# Fitting a nanobody to the helical face of acylphosphatase-2

The surface this nanobody covered on acylphosphatase-2 was mostly helical, with a neighboring loop at its edge. It mixed exposed hydrophobic side chains with acidic and basic ones.

Target sequence: MANLAKATGKLKSVDYEVFGRVQGVCFRMYTEDEARKLGVVGWVKNTRQGTVTGQVQGPEDKVNSMKAWLSRVGSPSSRIDRIDFNDEKEITKLQYNGFSTRY

Starting nanobody: QVQLAESGGGLVQAGGSLRLSCAASGRIAKVYGMGWFRQAPGKERDFVAGIMVLTETTYYADSVKGRFTITRDNYKNTLYLQMDSLKPEDTAVYYCKGVATDSVTNKLEEVWGQGTLVTVSS

Predicted structure:
């Protein structure tokens, strides 16, 4: 049984799609690593269209940090041309237990 | 209304060093990340180095690893880029980028500086 503490404060959920040379193993690995360091939950996945999509949930501060990472730095081995954030909203509880890669 | 101002660019011989600064000012509530990008003539703006504030993680483009060092002074909201062992291919306009919340609106904003020119002669 997961012993995740219930989140305190304002929780956010945001969807993202990243365009560019982003489907290398390094980008998803770095995304997972940063998400786990921050303590946010969600997922990351390559699409058939050559983009990377996912969802991030957590305290607002940590979601903001993840958005900053996705928007400006990215993986050192990738080039981000554009990022779209969608369906950004406040949530009442986390919908995932951790952060994972989906296939 | 977050503002970024770069400084420290100039002309330097190959093998030399420069230190770039980027001062963040204005209506800043919290800085989440800052980074350096560069754009050579006729090319797209490329990532150079970045720092994530909450995790204290730094990232570097492969082309600058071991030669460039990114640091940030938390008290002054100032980002630095120490550039050593400079090569002619490092010649570019260097831009600072920041992601921060505005202290009035509390909205997360992405901000760029106006750039500082670095020229590395052979």
């Amino acid at each position: 049984m997961a012993n995740l503490a219930k989140a305190t404060g304002k929780l956010k959920s945001v969807d993202y799609e990243v365009f560019g040379r982003v489907q290398g193993v390094c980008f998803r690995m770095y995304t997972e690593d940063e998400a786990r360091k921050l303590g946010v939950v969600g997922w990351v996945k390559n699409t058939r269209q050559g983009t990377v999509t996912g969802q991030v949930q957590g305290p607002e501060d940590k979601v903001n940090s993840m958005k900053a990472w996705l928007s400006r730095v990215g993986s050192p081995s990738s080039r981000i041309d554009r990022i779209d954030f969608n369906d950004e909203k406040e949530i009442t509880k986390l919908q995932y237990n951790g952060f994972s890669t989906r296939y | 209304q977050v503002q970024l101002a770069e400084s420290g660019g100039g002309l330097v011989q190959a093998g030399g060093s420069l230190r770039l600064s980027c001062a963040a000012s204005g209506r800043i509530a919290k800085v989440y990340g800052m980074g350096w990008f560069r754009q050579a003539p006729g090319k797209e703006r490329d990532f150079v180095a970045g720092i994530m504030v909450l995790t204290e993680t730094t990232y570097y483009a492969d082309s600058v690893k071991g030669r460039f060092t990114i640091t940030r002074d938390n008290y002054k909201n100032t980002l630095y880029l120490q550039m050593d062992s400079l090569k002619p291919e490092d010649t570019a306009v260097y831009y600072c980028k920041g992601v921060a919340t505005d202290s009035v609106t509390n909205k997360l904003e992405e901000v760029w500086g106006q750039g500082t020119l670095v020229t590395v002669s052979s």

All structures and binding effects here were computed estimates and would need confirming by experiment. Numbering runs sequentially along each chain, without an antibody scheme.

Initially, the binder's CDR1 met target D61, N64 and S65, CDR2 reached from target E34 and L38 across to W69, and CDR3 lay near target K67 and A68. Framework phenylalanines F37 and F47 touched target R72 and V73. Each candidate was built on, and compared with, the best design so far, called the baseline.

## 1. K30W and Y32F

In the binder's CDR1, K30 formed a salt bridge with target D61, while Y32 hydrogen-bonded to target D61 and N64 and touched S65. With K30W and Y32F, the modelled binder held the target far less firmly, so the baseline stayed.

W30 found no stable partner, F32 sat against target S65 and A68, and the binder shifted, losing its framework contacts with target R72 and V73. Removing both polar anchors at once may have loosened this edge.

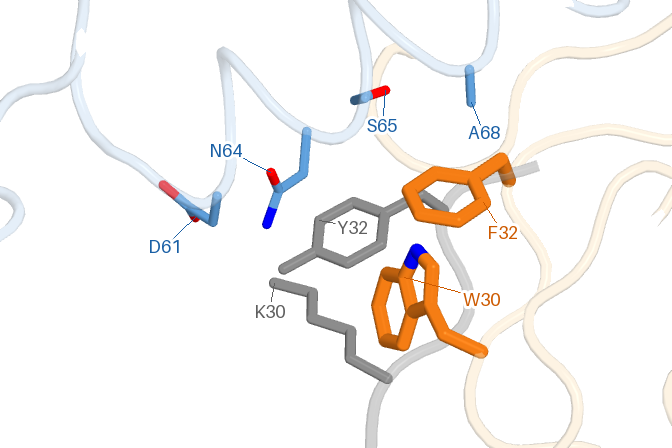
Y32F and K30W beside target D61, N64, S65 and A68, with old side chains gray, new ones orange and target residues blue. Dashes in these pictures mark polar contacts in a single prediction; the discussion ignores those that don't recur across predictions.

## 2. T57S and Y59K

In CDR2, T57 hydrogen-bonded to target K37, while Y59 hydrogen-bonded to target E34 and W69 and rested on P76. Should T57S and Y59K be adopted, the prediction ran, the target would be held about equally tightly. Neither was kept.

Serine preserved the bond to target K37, whereas lysine retained only the P76 contact. The tyrosine's hydrogen bonds therefore seemed dispensable here.

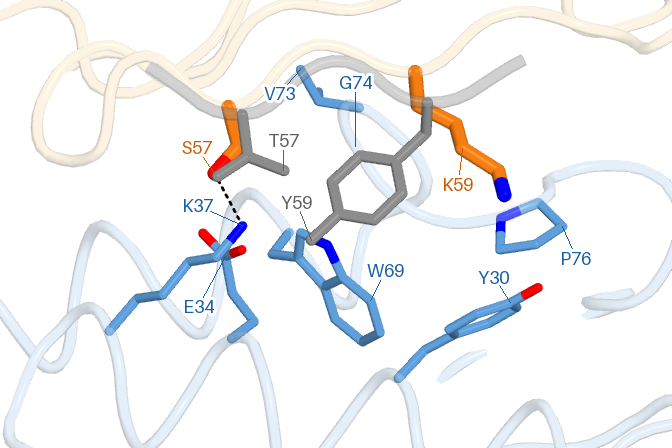
Y59K and T57S near target E34, K37, W69 and P76.

## 3. T57Q and L108Y

This candidate altered T57, the partner of target K37, and CDR3's L108, which lay against target N64 and K67. If T57Q and L108Y were applied, predicted binding went down, and both were dropped.

Q57 still bonded to target K37, and Y108 added a hydrogen bond to the backbone of target A68. However, binder T55 lost target E34, and Y59 lost its bond to target W69. The larger side chains may have nudged CDR2 out of place.

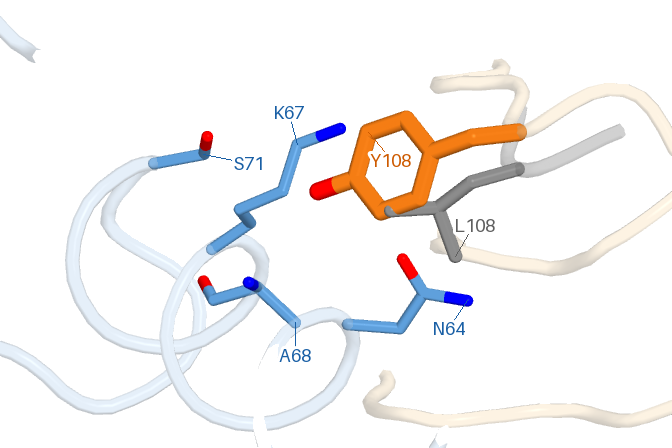
L108Y beside target N64, K67, A68 and S71.

## 4. G33D and V99L

CDR1's G33 only grazed target A68, which CDR3's V99 packed against. I'd call G33D with V99L a heavy loser for predicted binding, and the baseline stood.

No reliable binding pose emerged. Burying a carboxylate near the target's alanine could have been costly, as could crowding it with leucine, but the two were not separated.

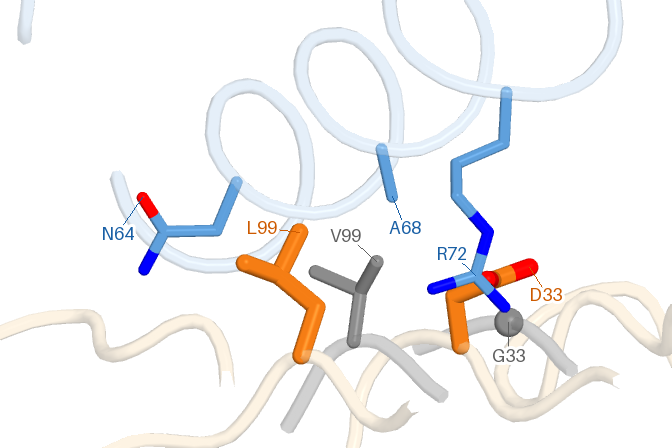
V99L and G33D near target N64, A68 and R72.

## 5. E56G and V99T

CDR2's E56 had no lasting target contact, and V99 rested on target A68. With E56G and V99T, the binder was predicted to hold the target about as firmly, so neither carried forward.

G56 stayed out of contact, and T99 still met target A68. Threonine has nearly valine's shape, which probably preserved the fit.

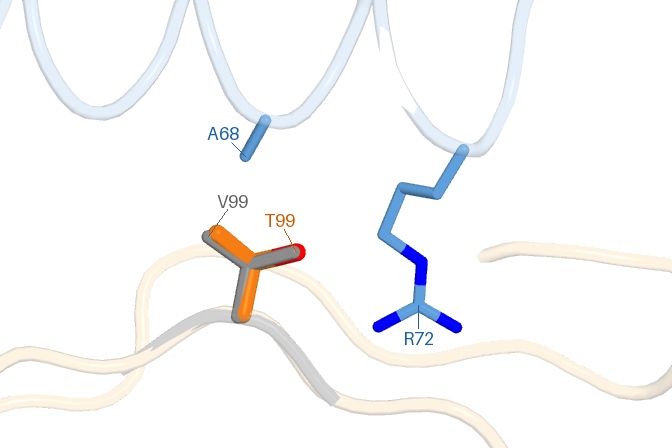
V99T beside target A68 and R72.

## 6. L54E and A100P

CDR2's L54 lay against target L38 and S65, while CDR3's A100 made no consistent contact. Should L54E and A100P be adopted, the target was expected to be held much more weakly. The pair was discarded.

E54 formed a salt bridge with target K62 but sat near the like charge of target D61. P100 touched nothing steadily, and the framework lost target R72 and V73. Proline restricts the backbone and may have distorted CDR3.

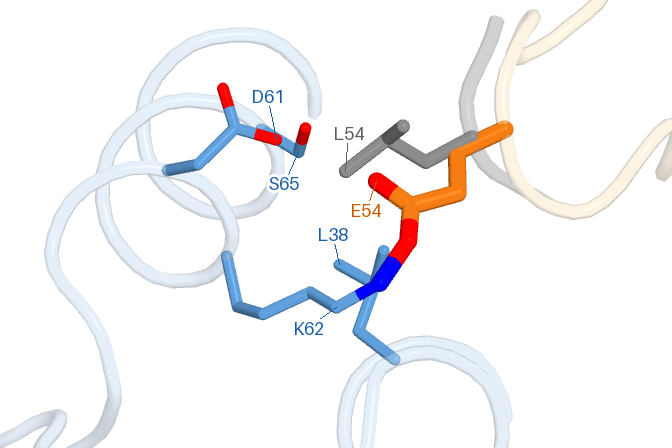
L54E among target L38, D61, K62 and S65.

## 7. L54E

Here the leucine contacting target L38 and S65 was changed alone. If only L54E was applied, computed binding stayed roughly flat, leaving the baseline in place.

Glutamate again touched target L38 and paired with K62, perhaps offsetting binder T55's lost bond to target E34. This pointed to A100P, alone or in combination, as the previous candidate's problem.

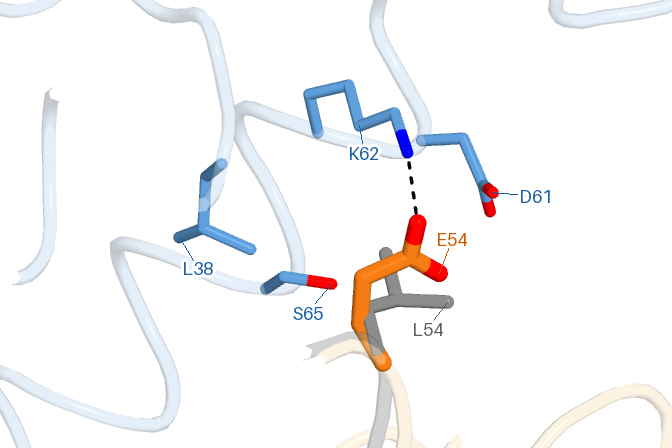
L54E with target L38, D61, K62 and S65.

## 8. T55V

CDR2's T55 hydrogen-bonded to target E34 and packed against K37 and L38. I'd call T55V neutral for predicted binding, and it was not retained.

Valine gave up target E34 but kept K37 and L38, suggesting that a compact, branched shape mattered more than the hydroxyl.

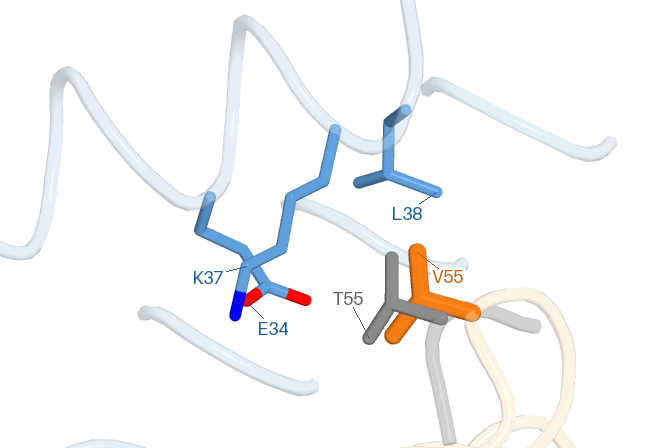
T55V beside target E34, K37 and L38.

## 9. G33M and T101V

G33 in CDR1 scarcely reached target A68, and T101 in CDR3 only brushed target N64. With G33M and T101V, the modelled binder held the target more firmly, and this became the baseline.

M33 reached target R72 and V73, while V101 settled against target N64. The binder shifted, trading its framework contacts with those first two residues for others, including a backbone hydrogen bond between binder N106 and target K67. Methionine plausibly filled space that glycine had left empty, though its contribution was not isolated.

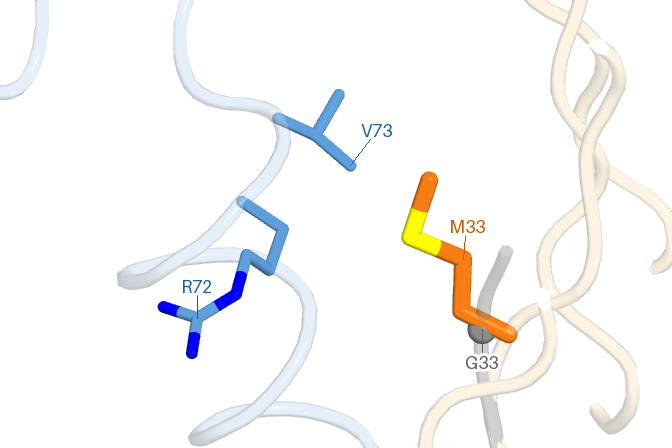
G33M beside target R72 and V73.

## 10. Y32T and L54Q

Y32 still bonded to target D61 and N64, and L54 now touched target L38, D61, K62 and S65. Should Y32T and L54Q be adopted, the model indicated, the target would be held far more weakly. The baseline was unchanged.

The candidate had no convincing pose. Since position 54 had tolerated glutamate earlier, I suspected the loss of the ring at 32, without being able to confirm it.

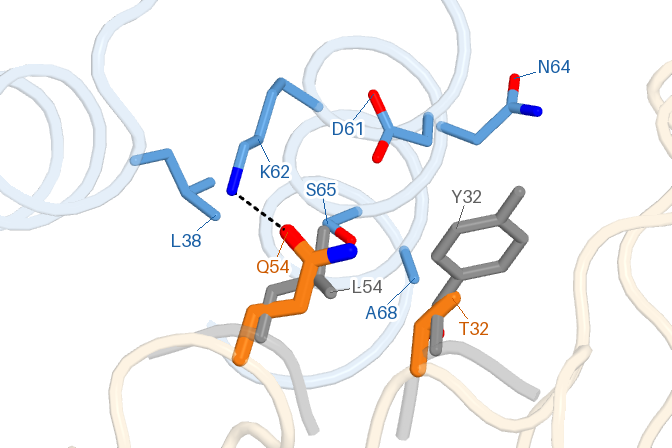
L54Q and Y32T near target L38, D61, K62, N64 and S65.

## 11. Y32F and K107R

Y32 packed along target D61, N64 and S65 and bonded to the first two, while CDR3's K107 had no steady partner. If Y32F and K107R were applied, predicted binding went up, giving a new baseline.

F32 kept all three packing contacts without the hydrogen bonds. R107 stayed out of contact, and binder L108 regained target K67. The ring seemed to be what mattered, although the contacts did not reveal which change helped. In hindsight, this cast suspicion on K30W in candidate 1, which had a different baseline.

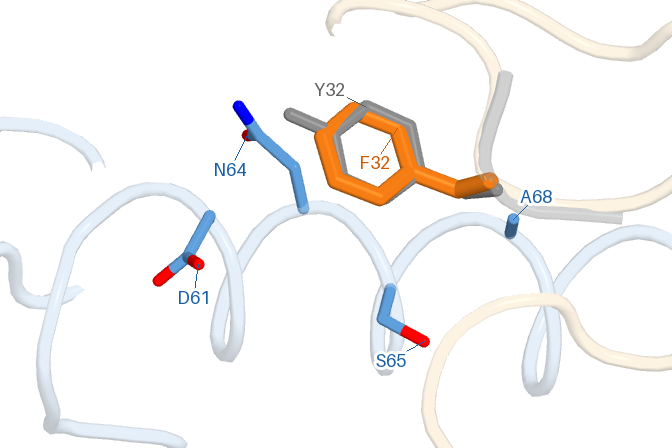
Y32F against target D61, N64, S65 and A68.

## 12. K97I

At the base of CDR3, K97 now sat close to the positive charge of target R72. I'd call K97I a winner for predicted binding, and it joined the baseline.

Isoleucine packed against that arginine. Binder F37 returned to it as M33 let go, and binder K30 recovered its salt bridge with target D61. The likely gain was replacing charge repulsion with a nonpolar surface suited to arginine's long side chain.

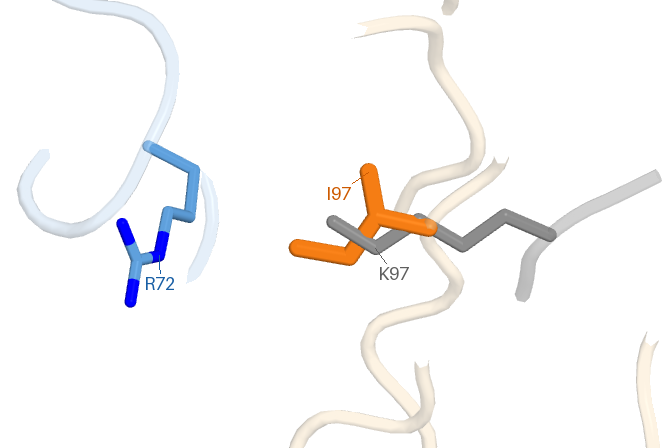
K97I beside target R72.

## 13. T55P

In this baseline, T55 rested on target K37 and L38. With T55P, the binder was predicted to hold the target much less firmly, so threonine stayed.

Proline hardly reached either residue, and neighboring binder L54 lost target L38, D61 and S65. Because valine had been tolerated, a distorted CDR2 backbone was a likelier cause than the missing hydroxyl.

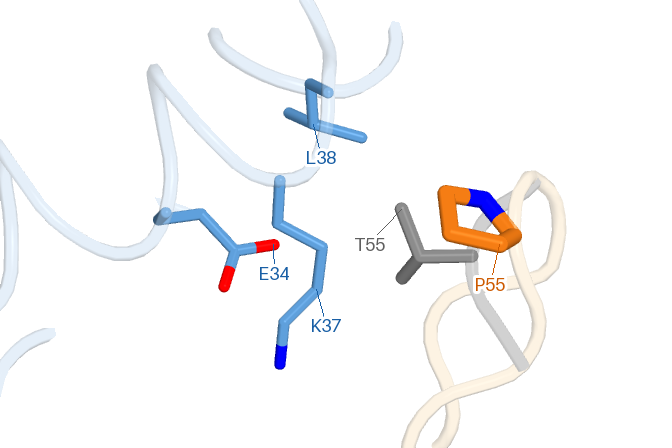
T55P near target E34, K37 and L38.

## 14. V104I

CDR3's V104 made no sustained contact with the target. Should V104I be adopted, the target was expected to be held about as tightly, and the change was left out.

Isoleucine made no contact either, so its extra carbon presumably had nothing to press against.

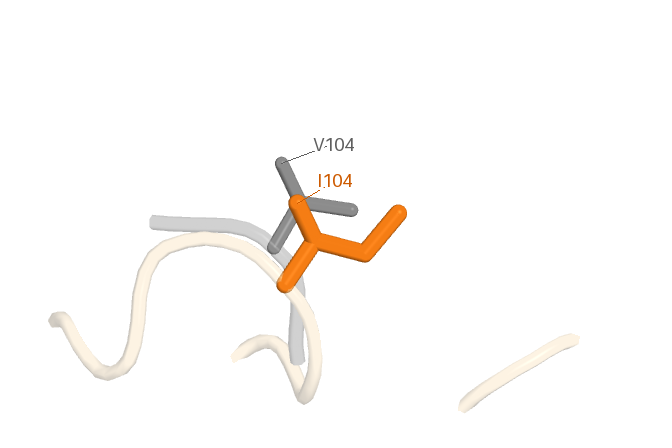
V104I, with no target residue close enough to be drawn.

## 15. T57N and Y59G

T57 now only skimmed target K37, whereas Y59 bonded to target E34 and covered W69 and V73. If T57N and Y59G were applied, computed binding went down sharply. Both were rejected.

No dependable pose was found. Glycine probably stripped away packing that even lysine had partly supplied, and may have loosened the backbone, though T57N could have contributed.

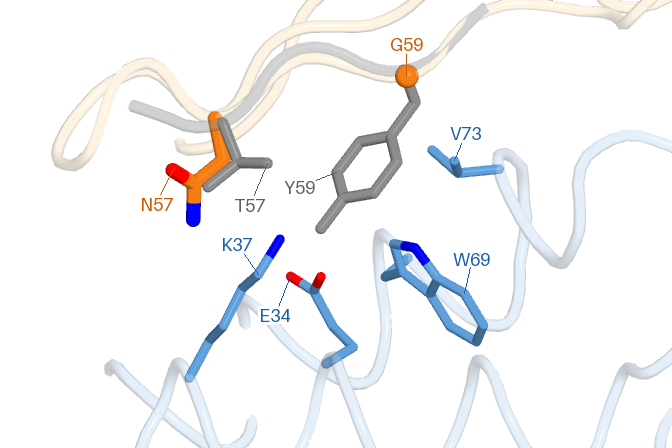
Y59G and T57N, laid onto the earlier design's pose, near target E34, K37, W69 and V73.

## 16. E110D

CDR3's E110 packed against target R72 and formed a salt bridge with it. I'd call E110D about even for predicted binding, so glutamate remained.

The shorter aspartate kept the salt bridge but lost the packing, while binder M33 regained target R72. Charge appeared to matter more than length.

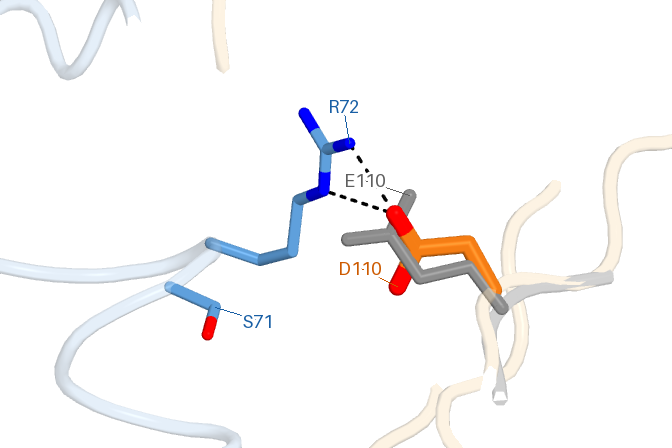
E110D beside target S71 and R72.

## 17. M52I and V101T

CDR2's M52 lay on target A68 and W69, and V101 by now barely reached target N64. With M52I and V101T, the modelled binder held the target about as firmly, and the baseline stood.

I52 kept target W69, and binder M33 took over A68, perhaps compensating. T101 remained marginal. That this reversal cost nothing evident hinted that G33M had driven the gain in candidate 9.

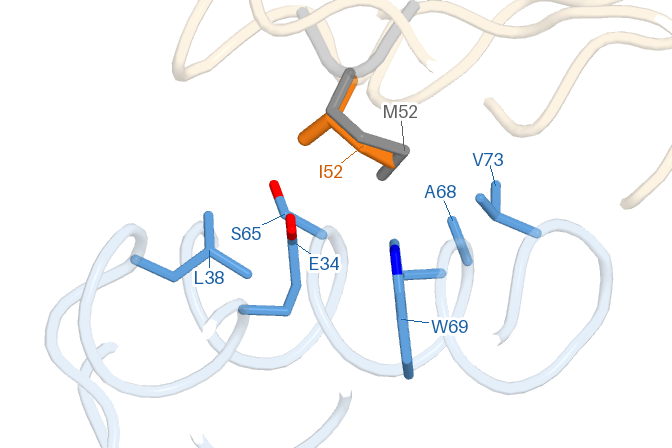
M52I near target L38, S65, A68, W69 and V73.

## 18. Y59M and V101S

Y59 contacted target E34, W69 and V73, while V101 only grazed target N64. Should Y59M and V101S be adopted, the predicted hold on the target would be about equally tight. Neither was taken up.

M59 packed against target Y30, V73 and P76, and S101 lost contact. Binder T55 and T57 picked up hydrogen bonds to target E34, possibly replacing the tyrosine's.

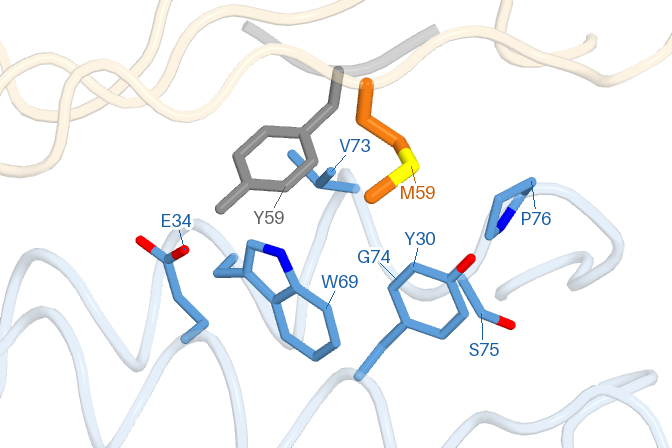
Y59M among target Y30, E34, W69, V73 and P76.

## The resulting design

The best design was candidate 12, carrying Y32F, G33M, K97I, T101V and K107R. It had a confidently modelled interface and was predicted to bind far better than the starting nanobody.

Final sequence: QVQLAESGGGLVQAGGSLRLSCAASGRIAKVFMMGWFRQAPGKERDFVAGIMVLTETTYYADSVKGRFTITRDNYKNTLYLQMDSLKPEDTAVYYCIGVAVDSVTNRLEEVWGQGTLVTVSS

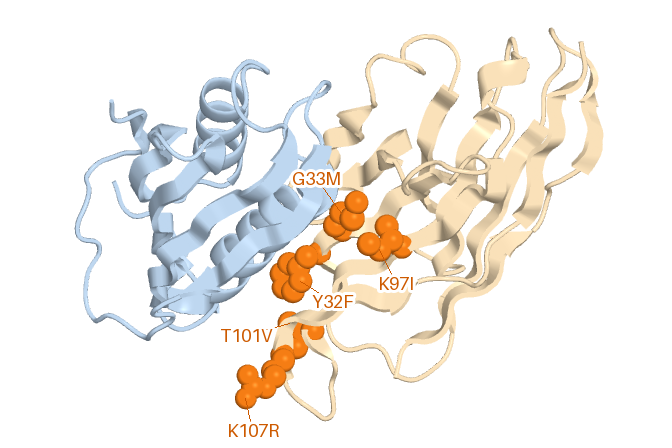
The whole final complex, with the target pale blue, the binder pale orange and side chains that differ from the start as orange spheres.

## What this target wanted

The predictions favored nonpolar packing over target A68, W69, R72 and V73, supplied by binder M33, F37, F47, M52, I97 and V99. Target R72 suited a hydrophobic neighbor at binder position 97 and an acid of either length at 110. Around target D61, N64 and S65, the favored arrangement was an aromatic ring at binder 32, with no hydroxyl required, and K30 supplying a salt bridge.

Elsewhere on the binder, the predictions accepted a compact, branched residue at 55 or 99, leucine or glutamate at 54, and a sizeable side chain at 59. Changes at 56 and 104, away from the target, and among small residues at 101 appeared to matter little.

They disfavored a positive charge at binder 97 and proline at 55. From paired changes, and so with less certainty, they also argued against tryptophan at 30, threonine at 32, aspartate at 33 with leucine at 99, glutamine at 57 with tyrosine at 108, glycine at 59 and proline at 100.